Side-chain chemistry at a nanobody interface with a PIN domain protein

A surface that interleaves charged and nonpolar groups poses a chemical problem: a binder must cover the greasy parts without stranding charges away from water. The site on this PIN domain-containing protein from the TACK group was such a surface, largely helical, with leucine and tyrosine among acids and lysines. All structures and outcomes here were computational predictions, untested by experiment.

Target sequence: MPSQMKRRFVDSNIFIYILLKDPRYGTACLRMLERIEKGEDEGVTSTLVVSQVIAHLARRGKDEAIKLFIDYIQEAGIAVMETTFLDFVEAVAEMNRLNLSCSMWDDLVLACQMRRGKVQEIYTNDRDFEKIGWVKPIFP

Starting nanobody: QVQLVESGGGLVRTGGSLRLSCAASGSIVRNNRVKWYRQAPGLQREWIATILRSGGVLYASSVEGRFTGSRENEETVYLYLNNLEPEDTAVYYCEVLIRRPGRSYWGQGTQVTVSS

Folding the sequences together gives this model.
């Protein structure tokens, strides 16, 4: 029987570990994304994540890695959802409803995008996602 | 039928250089990412580089600075191995993933041996 394909959202730290060649996690994160490339997982990310990765690389003067990231995302078969103003509106509402720290606002925007896209699982090293009831973080 | 052929391996002394090739018929190399792996005796296959269709290259930390991937023509991708050390001794493989249907194709490998 074929493996069940799972829809997985990809958080910024996964890309960053690969692009900065993290000796602990870089190869493992690339193997996770290879599951998406092979069609074993259906991969989704968002324009907010793209912005976060670019900003991270820019602050470190990694101009070549920014181009490499954009080239990779275009080739990897990862769907990119647009982050909308309504996602922010929903994130603020959820922050209040769940009584969560405002430091988690980025995580909440992504979680609201995931809900809108009907995605429950996220590849991330950020355990704060465990505080958001409809999101399941997965990390190698 | 997709057939990948690695070539360019050989015996070289420490500090030497080699150029490996990965070739396929048709547009396979041009239209797809090409990944390089190596497998030393008794070890698991290790990813070492991914050459994107755009020509950009992702490298494993173990080979960065010494190995260079490139797309110099439409049928062939190259991996330049410089400043070789005995620890680089391995069979080197290229892989292409054809996303539709999501199947990986591998070459048979080319042996690289680095003597002290």
């Amino acid at each position: 029987m074929p493996s069940q394909m799972k829809r997985r959202f990809v958080d910024s730290n996964i890309f960053i570990y690969i692009l900065l060649k993290d000796p602990r996690y870089g190869t493992a994160c690339l193997r996770m994304l290879e599951r998406i490339e092979k069609g074993e997982d259906e991969g989704v990310t968002s324009t907010l994540v793209v912005s976060q990765v670019i900003a991270h690389l820019a602050r470190r003067g990694k101009d070549e890695a920014i181009k490499l990231f954009i080239d990779y995302i275009q080739e990897a078969g990862i769907a990119v959802m647009e982050t909308t103003f309504l996602d922010f509106v929903e994130a603020v509402a959820e922050m209040n409803r769940l009584n969560l720290s405002c430091s988690m606002w980025d995580d909440l925007v992504l979680a609201c995008q995931m809900r809108r896209g009907k995605v429950q699982e996220i590849y991330t090293n950020d355990r704060d996602f465990e505080k958001i009831g409809w999101v399941k973080p997965i990390f190698p | 039928q997709v057939q990948l052929v690695e070539s360019g391996g050989g015996l070289v002394r420490t500090g030497g250089s080699l150029r490996l090739s990965c070739a396929a018929s048709g547009s396979i190399v041009r239209n797809n990412r090409v990944k390089w792996y190596r497998q030393a005796p008794g070890l698991q296959r290790e990813w070492i580089a991914t050459i994107l269709r755009s020509g950009g290259v992702l490298y494993a930390s173990s080979v960065e600075g010494r190995f260079t991937g490139s797309r110099e023509n439409e049928e062939t991708v190259y991996l330049y191995l410089n400043n070789l050390e005995p620890e680089d001794t391995a069979v080197y493989y290229c892989e292409v993933l054809i996303r539709r249907p999501g199947r990986s194709y591998w070459g048979q490998g080319t042996q690289v041996t680095v003597s002290s």

Numbering runs sequentially along each chain rather than by an antibody scheme. Initially, the binder's CDR2 lay against target Leu68, Asp71, Tyr72 and Glu75, its CDR1 and CDR3 reached Glu34, Glu37 and Lys38, and its framework met Lys21 and Leu30. Each mutant was made from, and compared with, the best design so far, termed the incumbent.

1. Set against the incumbent, the Gly56Leu mutant was indistinguishable in predicted binding. The CDR2 glycine had only grazed target Leu68, whereas leucine packed against both Lys67 and Leu68. The extra contact brought no evident benefit, and glycine was retained.

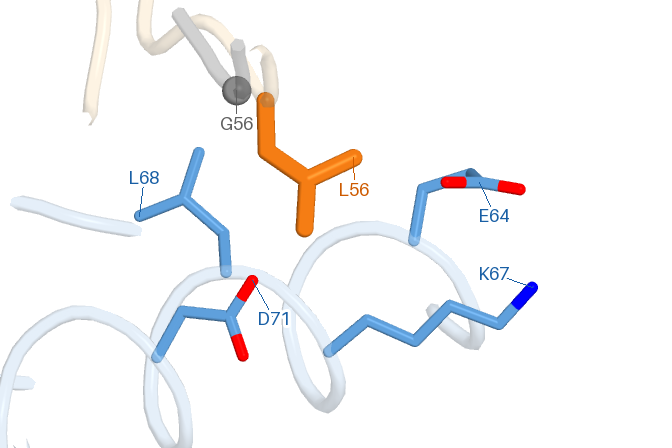
Gly56Leu near target Lys67, Leu68 and Asp71, with the old side chain gray, the new one orange and target residues blue. Each close-up shows one of several predicted models, with close polar atoms joined by dashes; the description keeps to bonds found in a majority of the models.

2. The edit Leu97Ile, in CDR3, improved predicted binding and gave a new incumbent. Both isomers rested against target Glu37 and Lys38, so the contacts did not explain the gain. Isoleucine branches closer to the backbone and may have steadied the local conformation.

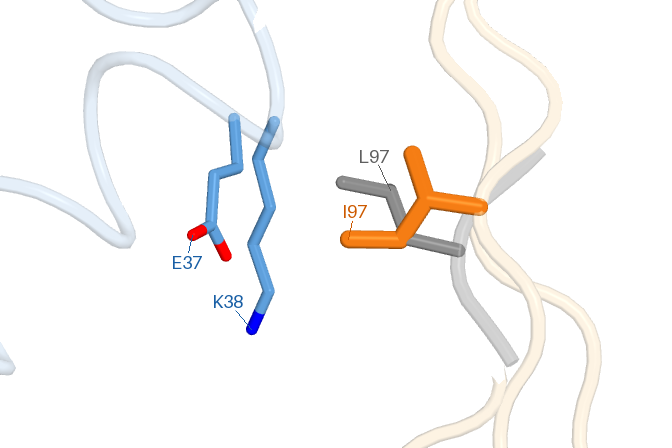
Leu97Ile beside target Glu37 and Lys38.

3. Val57Phe with Tyr59Gln was predicted to make the binder less potent, and both were discarded. In CDR2, phenylalanine merely brushed target Leu68, as valine had, while glutamine lost the backbone hydrogen bond that Tyr59 had made to target Lys21. That loss was a plausible cause, although the edits were not separated.

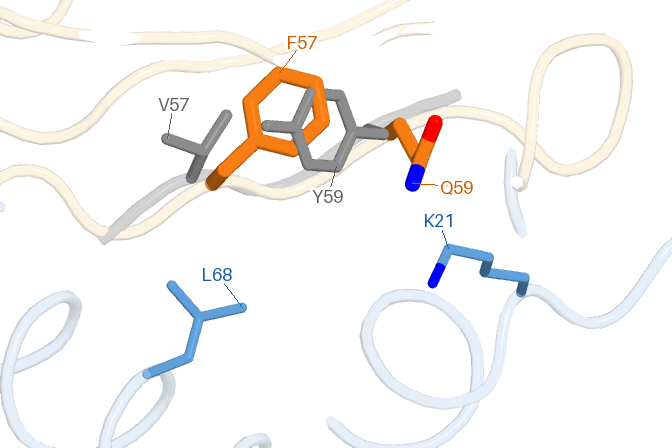
Val57Phe and Tyr59Gln with target Lys21 and Leu68.

4. Compared with the incumbent, Gly102Asp was inferior in modelled binding and was rejected. This CDR3 position had only marginal contact with target Lys38, and aspartate formed no salt bridge there. The loop may have needed glycine's flexibility, but the contacts offered no explanation.

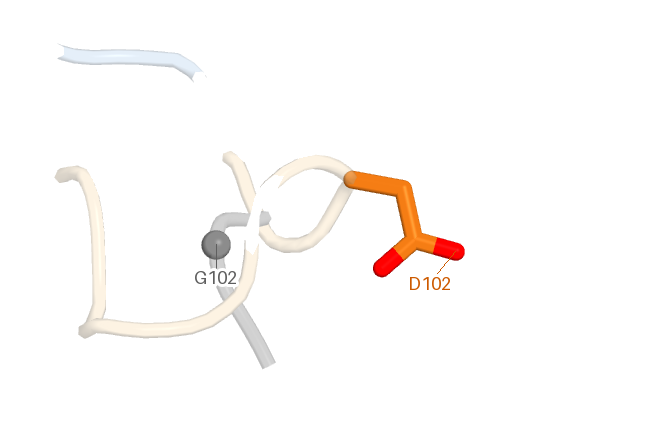
Gly102Asp, with the old binder laid onto the new pose and no target residue close enough to draw.

5. The edit Ser54Ala left predicted binding essentially unchanged, and serine stayed. In CDR2, alanine gave up the hydrogen bond to target Asp71 but kept the packing there and the backbone hydrogen bond to target Glu75. Binder Arg53 also lost its salt bridge to Glu75, so neither lost interaction appeared essential.

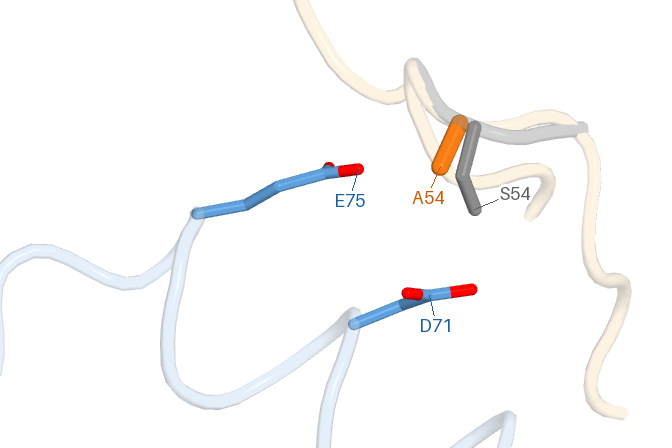
Ser54Ala beside target Asp71 and Glu75.

6. Leu52Arg was predicted to render the binder far less potent and was discarded. The CDR2 leucine had nestled among target Leu68, Asp71, Tyr72 and Glu75, whereas the mutant could not be placed reliably. Despite the nearby acids, a long charged side chain probably suited this partly nonpolar patch poorly.

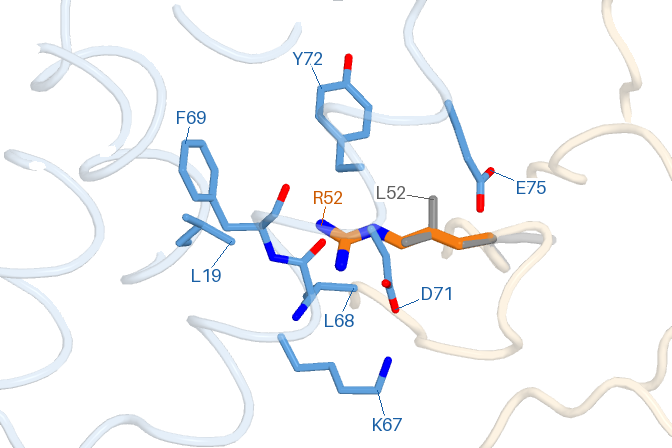
Leu52Arg laid onto the earlier design's pose, among target residues including Leu68, Asp71, Tyr72 and Glu75.

7. The Arg53Ser and Leu58Pro mutant fell far below the incumbent in predicted binding and was rejected. Serine kept the backbone hydrogen bond to target Glu75 but exchanged arginine's packing and salt bridge for a further hydrogen bond. Proline still lay against target Leu68, yet binder Leu52 lost that contact. Proline may have distorted CDR2, though either edit could have been responsible.

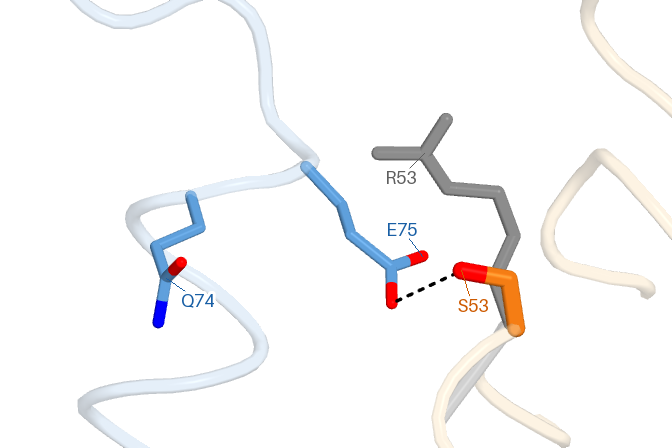
Arg53Ser beside target Gln74 and Glu75.

8. The edit Ser54His brought a decline in computed binding and was not kept. Histidine packed against target Asp71 but lost the hydrogen bonds to both Asp71 and Glu75. Since alanine had been tolerated, the larger ring probably displaced the CDR2 backbone from Glu75.

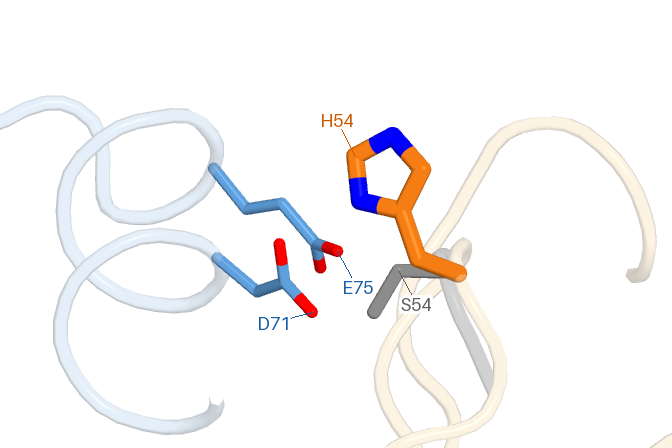
Ser54His beside target Asp71 and Glu75.

9. Leu52Pro with Gly56Ala was predicted to weaken binding greatly, and the incumbent stood. No dependable arrangement of the complex emerged. Position 56, at the fringe of target Leu68, had already accepted leucine, so suspicion fell on proline, which removed the well-packed Leu52 side chain and constrained the backbone.

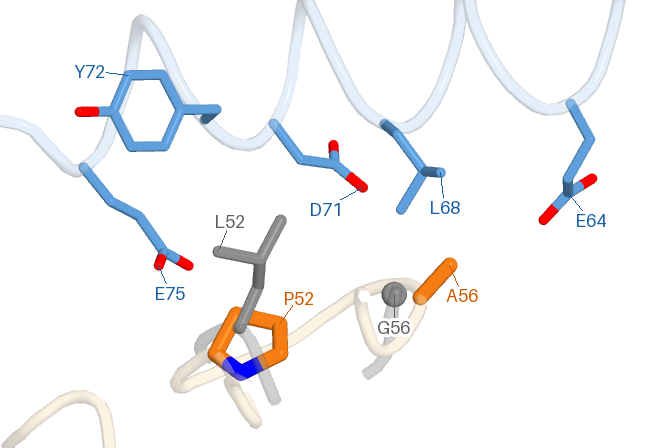
Leu52Pro and Gly56Ala near target Leu68, Asp71, Tyr72 and Glu75.

10. Against the incumbent, Arg53Gly with Val57Asn was far inferior in modelled binding and was dropped. Its placement was too uncertain to assign contacts. Glycine removed the side chain that had lain along target Glu75, while asparagine put a polar group near target Leu68. Either could have unsettled CDR2.

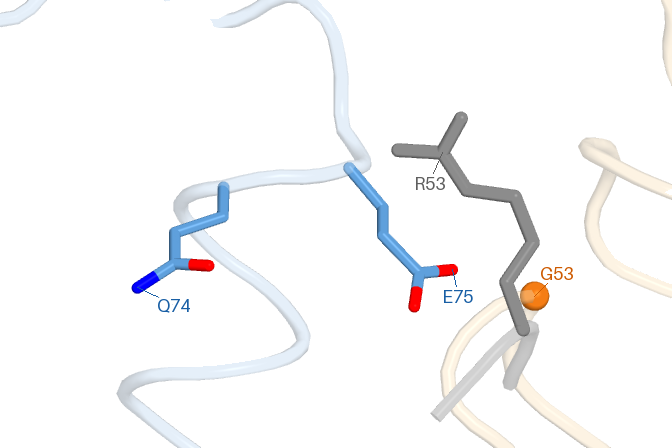
Arg53Gly beside target Gln74 and Glu75.

11. The edit Ile28Val produced no clear change in predicted binding and was not adopted. Neither residue at this CDR1 position touched the target consistently. Binder Ile97 lost its packing against target Glu37, apparently at little cost.

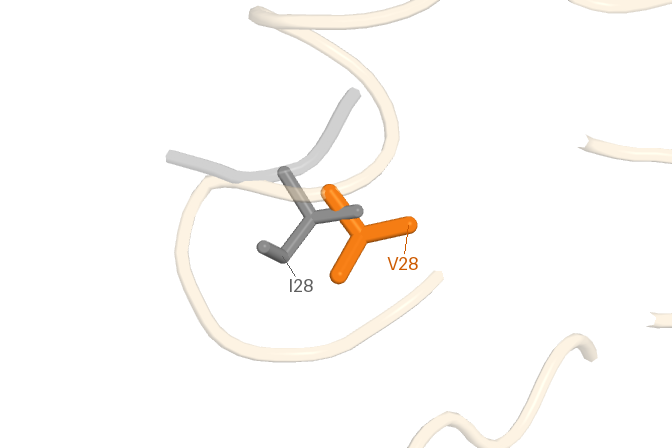
Ile28Val, with no target residue close enough to draw.

12. Lys35Arg with Ser54Asn was predicted to make the binder much less potent, and both were discarded. In CDR1, arginine preserved the salt bridges to target Glu34 and Glu37 and added packing on Glu34, while binder Arg33 gained a bridge to target Glu75. Asparagine kept the hydrogen bond to target Asp71 but lost the packing there and, like histidine, the backbone bond to Glu75. This suggested crowding at position 54, without clearing Arg35.

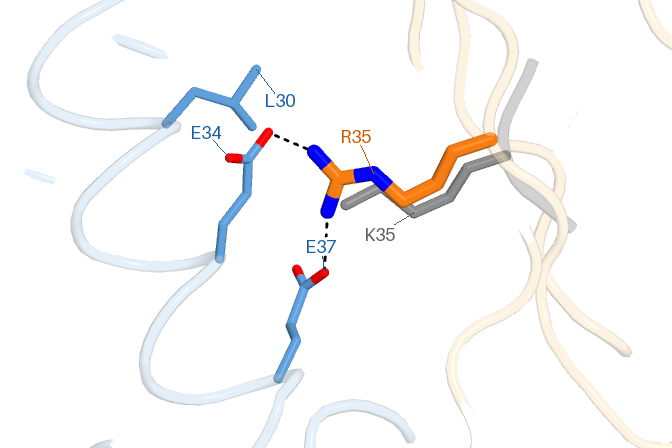
Lys35Arg near target Leu30, Glu34 and Glu37.

13. The Arg33Met mutant surpassed the incumbent in predicted binding and replaced it. The CDR1 arginine had packed against target Glu37 and hydrogen-bonded to the Glu75 backbone. Methionine gave up that bond but packed against target Glu37, Tyr72, Glu75 and Ala76, suggesting that a flexible nonpolar chain fitted better between these helices. Binder Ser54 also gained a hydrogen bond to target Glu75, and binder Glu95 a salt bridge to target Lys38.

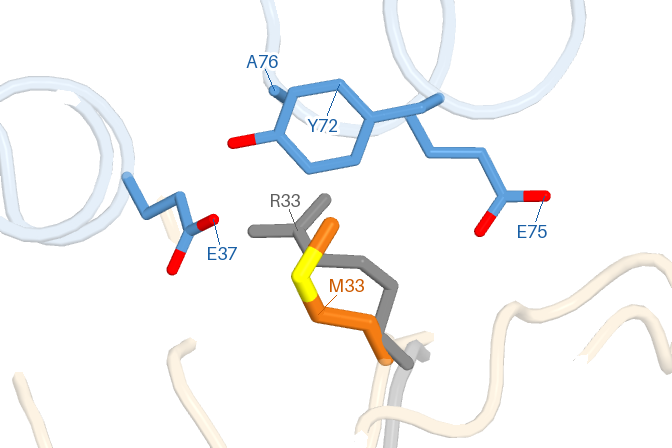
Arg33Met among target Glu37, Tyr72, Glu75 and Ala76.

14. The edits Leu58Trp and Arg99Tyr led to a decline in computed binding and were rejected. In CDR2, tryptophan extended leucine's contact with target Leu68 to Ile18, Leu19 and Tyr72. In CDR3, tyrosine lay against target Gly77, as arginine had. The contacts did not explain the decline, which could have reflected excess bulk or the lost charge.

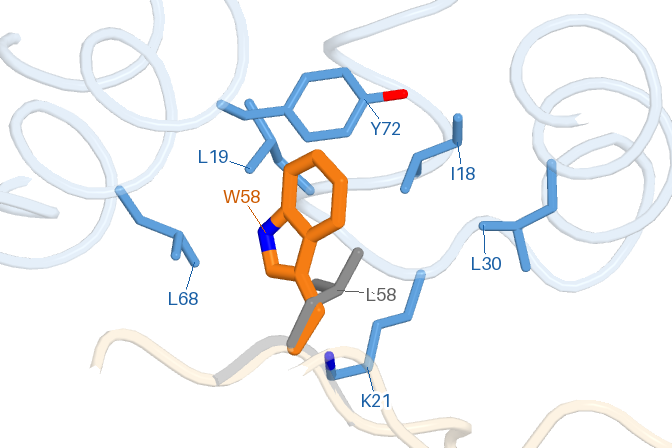
Leu58Trp among target residues including Ile18, Leu19, Leu68 and Tyr72.

15. Arg30Ala with Ser104Asp was predicted to render the binder more potent, and this mutant became the incumbent. Position 30 in CDR1 had no persistent target contact in either form. In CDR3, aspartate formed a salt bridge with target Lys38, which serine had scarcely reached. Binder Arg99 and Arg100 gained hydrogen bonds to the backbones of target Ile36 and Lys38, respectively, and binder Pro101 settled against target Gly39. The bridge may have drawn the loop in, although neither edit was tested alone.

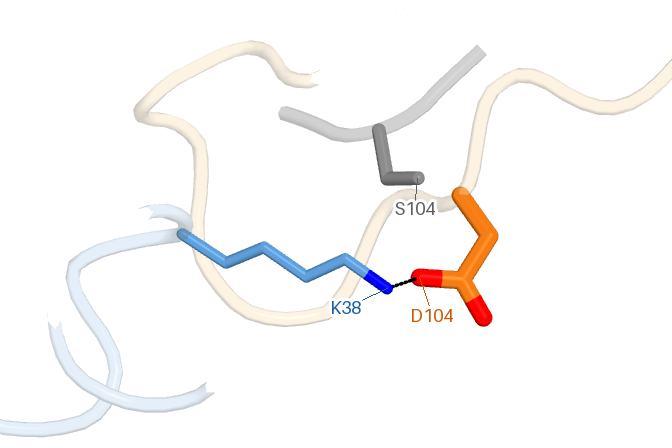
Ser104Asp beside target Lys38.

16. The Ile97Phe and Ile98Val mutant matched the incumbent in predicted binding and was not adopted. In CDR3, phenylalanine preserved the packing against target Glu37 and Lys38, while valine lost a faint contact with both. Binder Met33 gained packing on target Glu37 and Ala76, and binder Lys35 a bridge to target Glu34. Perhaps offsetting this, binder Leu52 lost contact with target Glu75, and binder Tyr59 and Glu64 lost their bonds to target Lys21.

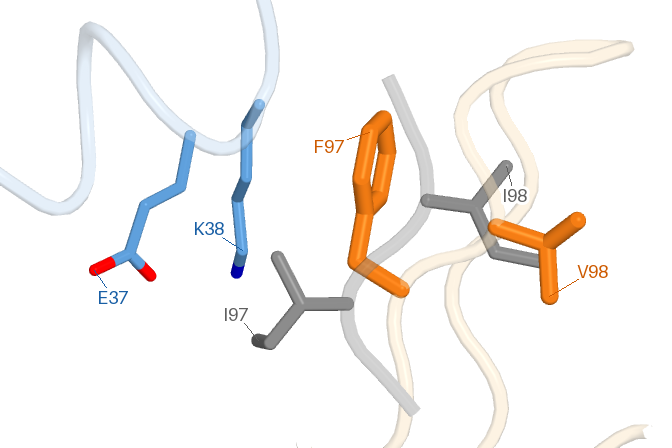
Ile97Phe and Ile98Val near target Glu37 and Lys38.

The best design was therefore mutant 15, carrying Arg30Ala, Arg33Met, Leu97Ile and Ser104Asp. It was predicted to bind far better than the starting nanobody, with a confidently modelled interface.

Final sequence: QVQLVESGGGLVRTGGSLRLSCAASGSIVANNMVKWYRQAPGLQREWIATILRSGGVLYASSVEGRFTGSRENEETVYLYLNNLEPEDTAVYYCEVIIRRPGRDYWGQGTQVTVSS

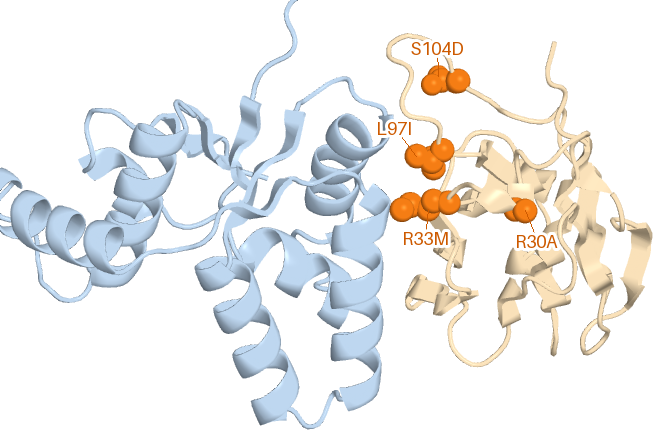
The final complex, with the target pale blue, the binder pale orange and side chains differing from the start as orange spheres.

The predictions favored a nonpolar center, with binder Leu52 and Met33 against target Tyr72 and Glu75, and Leu52 and Leu58 against target Leu68. Beside it, they favored a small residue at binder position 54 and the retention of Arg53, although that arginine was only ever replaced alongside another edit. Around this center, the preferred design matched charges, pairing binder Lys35 with target Glu37, binder Glu64 with target Lys21, and binder Glu95 and Asp104 with target Lys38, though Glu95 also sat near the like-charged target Glu34. Binder Tyr59 held target Lys21 through a backbone hydrogen bond, and branched, nonpolar Ile97 rested against target Glu37 and Lys38.

The predictions argued against arginine at binder position 52, bulk at 54, aspartate at 102 and, less certainly, proline in CDR2. Added contact or a nearby opposite charge was not enough in itself; the favored side chains appeared to be those that fitted while leaving the loops seated on the target.